How does a binder grip a surface where greasy side chains lie right beside charged ones? That is the problem posed by this site on a cyclic nucleotide-binding-like protein from Magnetospirillum gryphiswaldense. Its strands display leucine and methionine among arginine, lysine and glutamate, with the N-terminal loop alongside, so a partner must cover nonpolar surface without stranding a charge. Our binder is a nanobody. All structures here, and all verdicts on whether binding rises, falls or holds, are computed rather than measured.

Target: MSVPERKTFTKGSVIFKEGESGREAYLLQKGKVRIFKTVSGKRITIGIVQPGQVFGELALLDNGGRMGAAVVEEDALCLVMSKASIDHMMNEAPAGLATLVHSLLGTMRVMGDELAQSKAELEELRKN

Starting nanobody: QVKLEESGGGLVQAGGSLRLSCAASGSNFNDLIIGWFRQAPGKEREFVADIDVASNSPYYADSVKGRFTIYRDNYKNTVYLQMNSLKPEDTAVYYCNAINIKIYKMYWGQGTQVTVSS

Predicted complex (target, then binder):
């Protein structure tokens, strides 16, 4: 029986960078985490993680890179979710459900890129 | 679907002790991490302590180490927080918190007031 690992992060910490490979995901117990993508040198927020939410899991589910960077906005306490734990959950799922999850992940990555691009374009228009 | 029933709060003088209880139902007790957060007026909710029920492994915030002890009772499906050497700074609403580690879902109790007078 393994003991669940905990990690603490102070405000301003970078938990992971956009595009990195990942070996763990997180359940946020306390604090606030911002997910952003960089478009033309600008940080564009694509999500806010609240207590009780999981983040960083996409990279483990499809073996892609981190969809965005995760930066701590309020001192955070996280429960670490290992790749092994996530793989076990996926292996226990019906095969059809696993197919649906992978399809949704692909869609989410495309939508995240499009959202970040659209927000960056809007910010440019507001400067003028 | 975890249900958390809290008890044990109250008023106590500085230096005194209280024991909080949190009874859990609706899930296998050994699947849970159970503990407390607290929130003083005008402050953010802060972590106090929790325990991984299956491994009996406690985890404490630095501010309470050595004064608070968290422990489980598997027969009653209950976790206790023994709070000793209480200080006025410990005054807060204490919220029981549980995580079901099989599904990564988090649950909150309704909170219980702890007031430490000087």

Numbering runs sequentially along each chain, not by an antibody scheme. Every mutation is in the nanobody, and each trial is compared with the baseline, the best design so far.

Would Asp52→Arg + Ser55→Ile + Ile99→Met help or hurt the interaction with the target? In CDR2, Asp52 rests against target Pro4 and Ser55 grazes target Val3. Ile99, in CDR3, lies on target Leu27, Gln29 and Leu79.

Result: Hurt, by prediction. Arg52 and Ile55 both meet target Val3, and Met99 keeps the same partners. The binder's Ile101 reaches target Pro4, but its Ile33 loses target Pro4, Arg6 and Leu79. The longer side chains may shift how the loops sit, though none can be blamed individually.

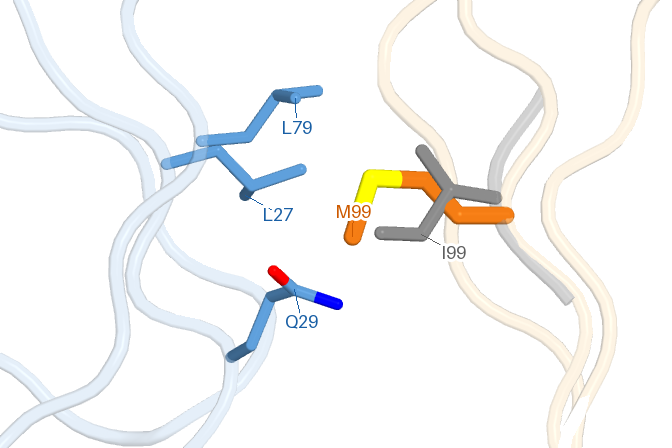
Ile99→Met beside target Leu27, Gln29 and Leu79, with the old side chain gray, the new one orange and target residues blue. Here and below, any dashes link polar atoms that lie close in one sampled model; the text counts only contacts that most of the models share.

Does Ala54→Ser + Ser55→Val disrupt the binder's association with the target? Both sit in CDR2, where Ala54 has no lasting contact and Ser55 only brushes target Val3.

Result: Yes, the modelled association is disrupted. Both new residues skim target Met1, and Val55 also grazes target Val3. Such faint contacts do not explain the loss.

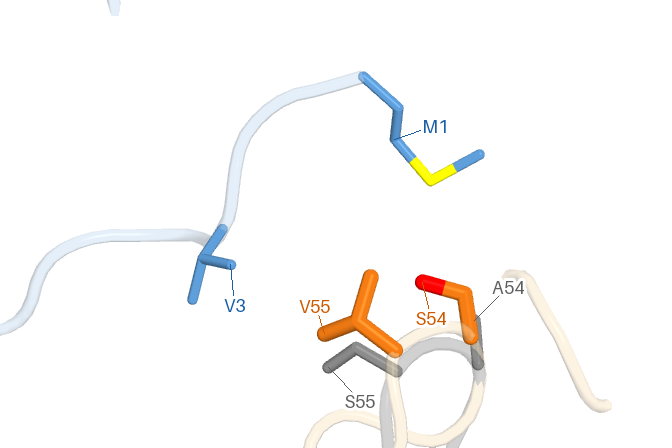
Ala54→Ser + Ser55→Val near target Met1 and Val3.

Would Ile33→Leu + Tyr104→Phe disrupt binding? Ile33, in CDR1, touches target Pro4, Arg6 and Leu79, while Tyr104, in CDR3, leans on target Leu79, Met81 and Met89.

Result: No, predicted binding looks undisturbed, and the baseline stays. Leu33 keeps only target Arg6, Phe104 retains the tyrosine's partners, and the binder's Met106 loses target Pro51. Both swaps roughly preserve size and nonpolar surface, which may be why they are tolerated.

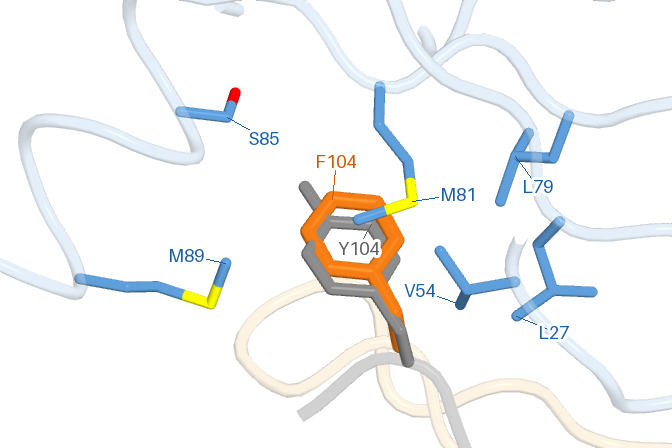
Tyr104→Phe among target residues including Leu79, Met81 and Met89.

Would Ser57→Met help or hurt? This CDR2 serine lies against Val3 in the target's N-terminal loop.

Result: Neither, really, in the prediction, so serine stays. Methionine touches the same valine, and its extra length apparently finds nothing more to cover.

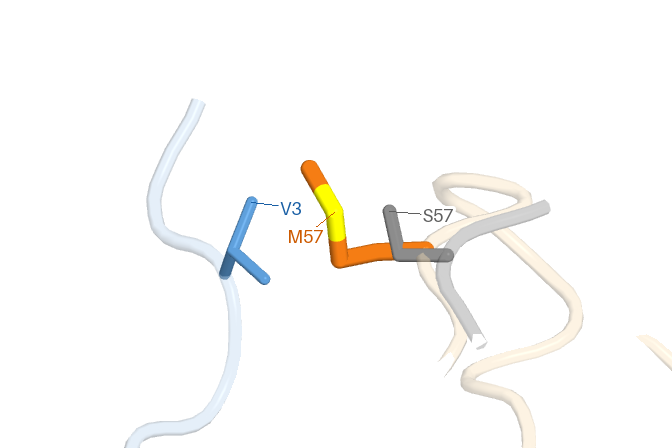
Ser57→Met beside target Val3.

Does Asp50→Arg disrupt association? Asp50, in CDR2, forms a salt bridge with target Arg6.

Result: Yes, association is predicted to suffer. Arg50 still touches target Arg6, but now positive faces positive. The binder's Ile33, Asp52 and Tyr59 lose target Leu79, Pro4 and Arg6 respectively, while its Asn97 and Met106 gain target Gln29. Trading attraction for repulsion is the likely cause.

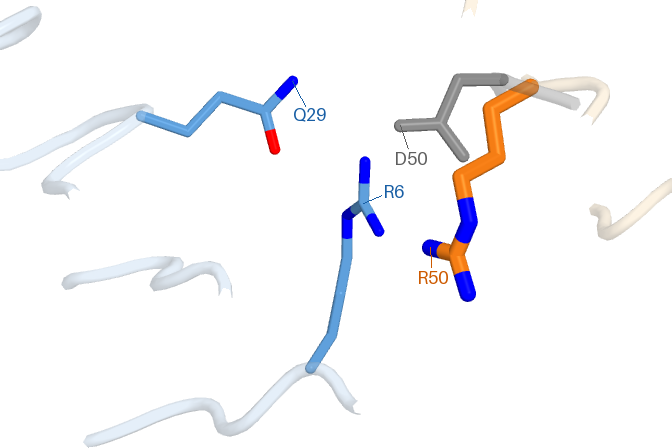
Asp50→Arg with target Arg6 and Gln29.

Would Ile33→Leu + Ile99→Val disrupt binding? Ile33 touches target Pro4 and Arg6, Ile99 touches target Leu27 and Gln29, and they share target Leu79.

Result: No, the pair enhances predicted binding and enters the baseline. Leu33 settles on target Leu79, and Val99 on target Leu27 and Leu79. The binder's Asn97 now hydrogen-bonds to target Gln29, and its framework Phe37 reaches target Leu77. Meanwhile its Asp52 moves from target Pro4 to Val3, and its Tyr104 loses target Leu79 and Met89. The smaller valine may let neighbours approach the strands, but neither mutation is tested alone.

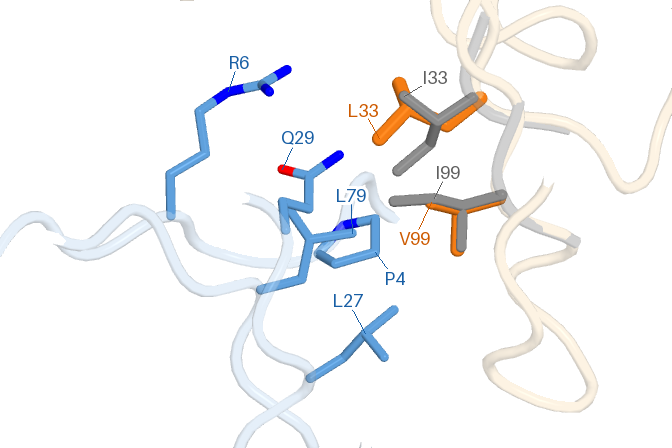
Ile33→Leu + Ile99→Val with target Pro4, Arg6, Leu27, Gln29 and Leu79.

Would Tyr104→Phe by itself help or hurt? In this baseline, the tyrosine rests only on target Met81.

Result: Neither, as computed, and tyrosine stays. Phe104 keeps target Met81 and adds target Pro4 and Leu27. The hydroxyl seems dispensable, and a longer list of contacts need not mean a better design.

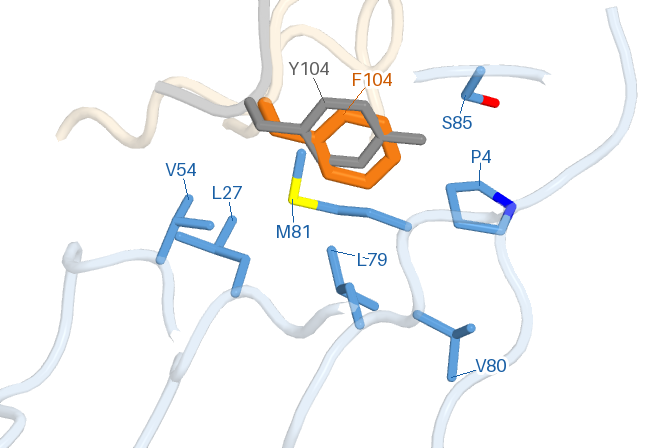
Tyr104→Phe among target residues including Pro4, Leu27 and Met81.

Does Leu33→Pro + Ser55→Thr + Tyr104→Phe disrupt association? Leu33 sits on target Leu79, Ser55 grazes target Val3, and Tyr104 meets target Met81.

Result: Yes, predicted association is severely disrupted. The nanobody cannot be placed reliably on the target, so no new contacts can be read. Phe104 alone is tolerated, which leaves proline as a natural suspect: it restricts the backbone and lacks an amide hydrogen. Still, Thr55 is not ruled out.

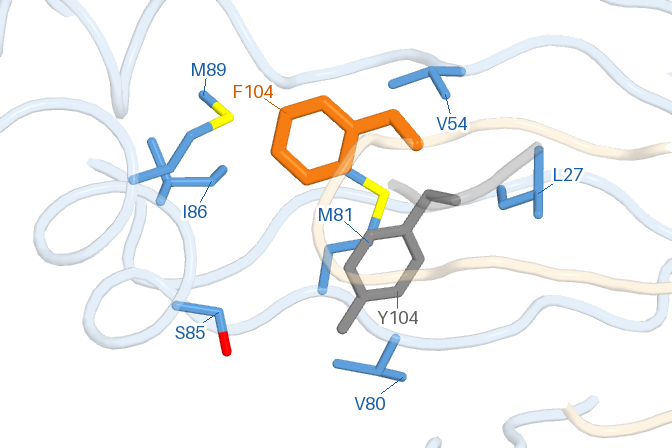
Tyr104→Phe with target residues including Leu27, Met81 and Met89.

Would Tyr104→Trp disrupt binding? Again we replace the CDR3 ring that lies against target Met81.

Result: No, it enhances modelled binding, and Trp104 is carried forward. The indole spans target Pro4, Leu27, Val80 and Met81, and reaches Met89 on a target helix. Since phenylalanine brings no gain here, the benefit probably comes from a broader ring covering more of this nonpolar patch.

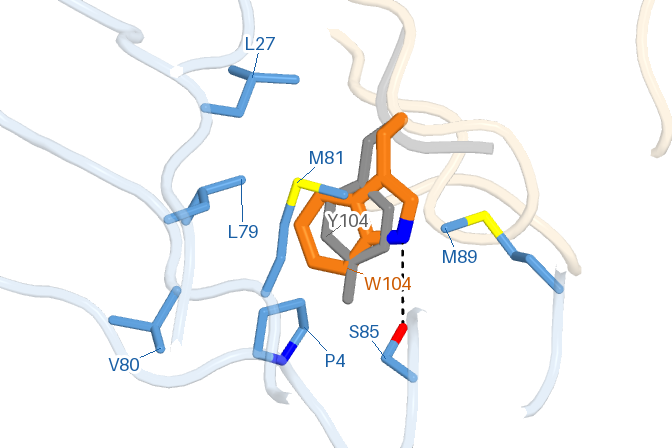
Tyr104→Trp among target residues including Pro4, Leu27, Val80, Met81 and Met89.

Would Ile101→Leu help or hurt? This CDR3 isoleucine contacts target Pro4.

Result: Neither, really, according to the prediction, and the baseline stands. Leucine meets the same proline, and the binder's Trp104 adds target Leu79. The two isomers seem to serve about equally here.

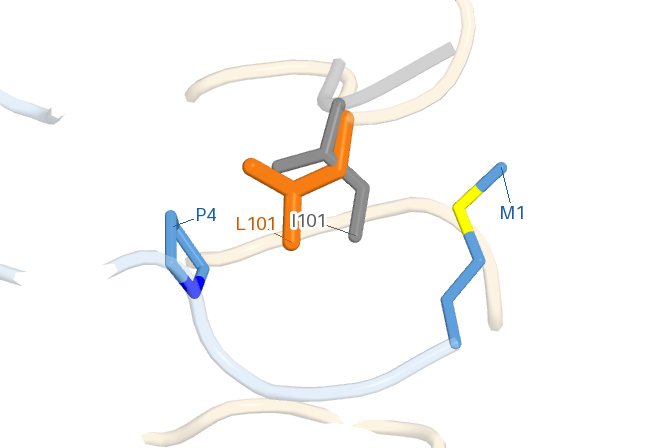
Ile101→Leu near target Met1 and Pro4.

Does Leu33→Phe + Tyr59→Arg + Lys102→Arg disrupt association? Leu33 touches target Leu79, Tyr59 in CDR2 lies against target Arg6, and Lys102 in CDR3 just reaches target Met89.

Result: Yes, the computed association weakens. Phe33 touches target Arg6 and Leu79, Arg102 skims target Met1 and Met89, and the binder's Trp104 gains target Leu79. Arg59 puts a positive charge beside target Arg6. That echoes Asp50→Arg and suggests repulsion, although the other mutations may contribute.

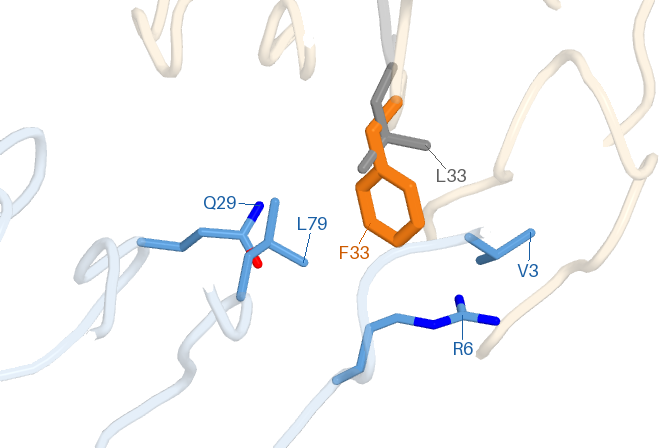
Leu33→Phe with target Val3, Arg6, Gln29 and Leu79.

Would Ser57→Thr disrupt binding? In this baseline, Ser57 makes only glancing contact with target Val3.

Result: No, binding looks undisturbed in the model, and serine remains. Threonine's contact is just as light. With methionine also neutral, this position appears to contribute little.

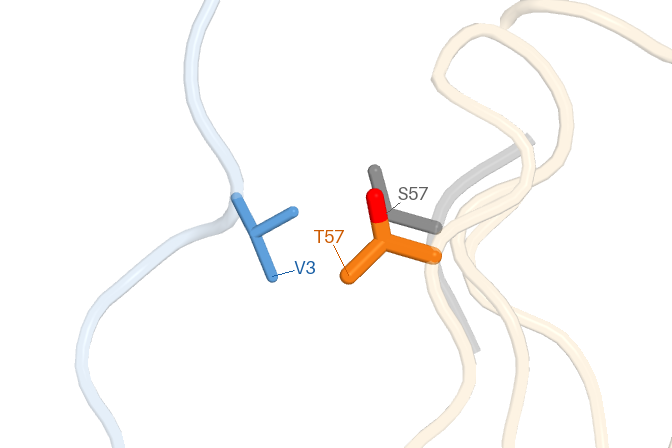
Ser57→Thr beside target Val3.

Would Asp50→Glu + Tyr59→Trp + Ile101→Pro help or hurt? Asp50 pairs with the charge of target Arg6, Tyr59 flanks that same arginine, and Ile101 rests on target Pro4.

Result: Hurt, and by a large predicted margin. Glu50 keeps the salt bridge and hydrogen-bonds to target Gln29, while Trp59 touches target Arg6 and Leu77. Pro101 has no stable contact, though the binder's Leu33 picks up target Pro4. These contacts hardly explain so large a loss. Proline may distort CDR3, or the bigger residues may crowd the arginine.

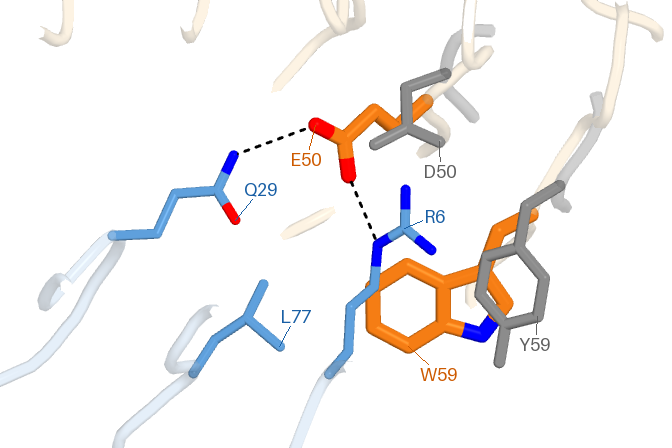
Asp50→Glu + Tyr59→Trp with target Arg6, Gln29 and Leu77.

Does Asp52→Thr + Ser55→Val + Ile101→Leu disrupt association? All face the target's N-terminal loop, with Asp52 on its Val3, Ser55 grazing that valine, and Ile101 on its Pro4.

Result: No, association is predicted to improve, and all three join the baseline. Thr52 keeps target Val3, Val55 brushes target Met1 and Val3, and Leu101 covers target Met1 and Pro4. The binder's Ala54 also gains target Met1, and its Trp104 trades target Pro4 for Leu79. Less polar surroundings plausibly suit this nonpolar stretch. Leu101 alone is neutral and Val55 appears in an earlier losing pair, so Thr52 or the combination may matter, but we cannot separate them.

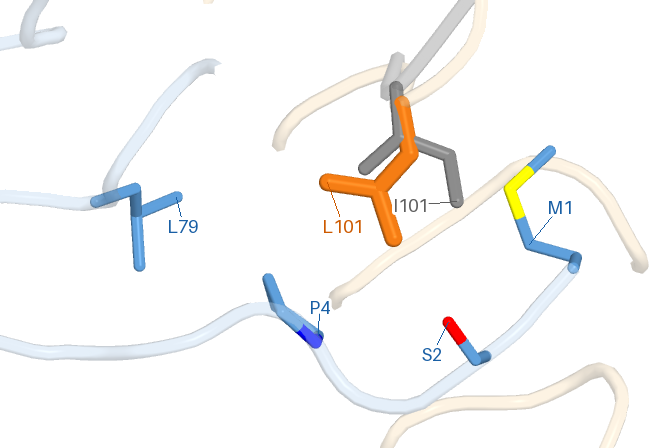
Ile101→Leu with target Met1, Ser2, Pro4 and Leu79.

Would Val55→Gly + Tyr59→Thr disrupt binding? Val55 lightly touches target Met1 and Val3, and Tyr59 lies against target Arg6.

Result: Yes, predicted binding is disrupted. Gly55 only grazes target Met1, and Thr59 scarcely reaches target Arg6. Losing the ring beside the arginine is a plausible cost, and glycine may also loosen CDR2.

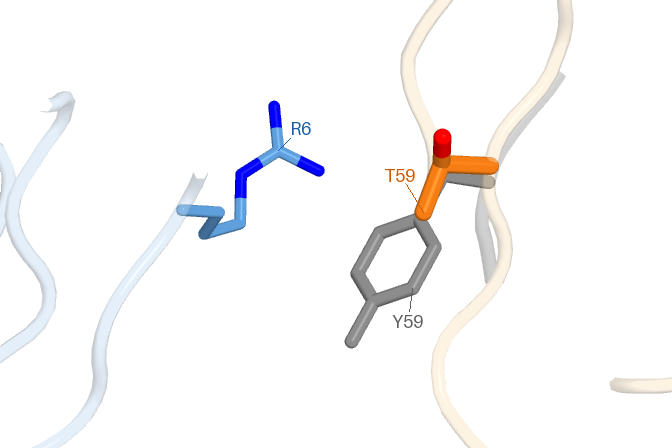
Tyr59→Thr beside target Arg6.

The best design overall therefore carries Ile33→Leu + Asp52→Thr + Ser55→Val + Ile99→Val + Ile101→Leu + Tyr104→Trp. It is predicted to bind far better than the starting nanobody, and its interface is modelled with confidence.

Final nanobody: QVKLEESGGGLVQAGGSLRLSCAASGSNFNDLLIGWFRQAPGKEREFVADITVAVNSPYYADSVKGRFTIYRDNYKNTVYLQMNSLKPEDTAVYYCNAVNLKIWKMYWGQGTQVTVSS

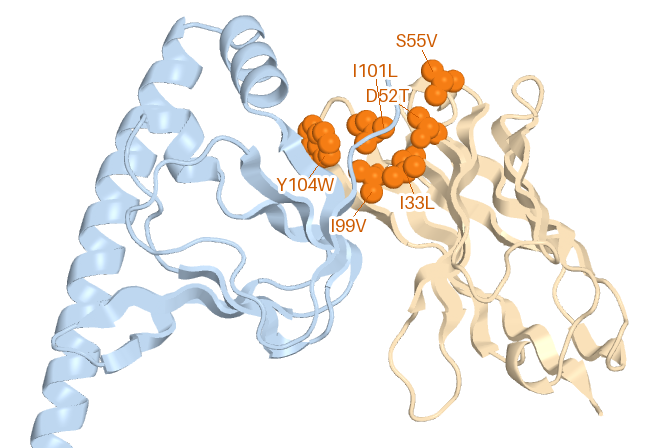
The whole final complex, with the target pale blue, the binder pale orange and side chains that differ from the start as orange spheres.

So what does this target want from a binder? The predictions favor a broad aromatic ring at binder position 104, where tryptophan covers target Leu27, Leu79, Val80, Met81 and Met89 and gives the only gain traced to a single mutation. Beside target Arg6 they favor a negative charge, Asp50, and probably the ring of Tyr59. On evidence from combined mutations, they favor aliphatic Leu33 and Val99 over target Leu79, and uncharged Thr52, Val55 and Leu101 along the target's N-terminal loop.

Binder residues never varied here complete the modelled interface. Phe37 and Phe47 cover target Leu77, Glu44 pairs with target Lys30, Asn97 hydrogen-bonds to target Gln29, and Met106 lies across target Leu27, Gln29, Pro51 and Gly52.

The predictions are indifferent to the swaps tried at binder position 57. They disfavor positive charge near target Arg6 and, less certainly, a small residue at binder position 59 or proline at 33 or 101.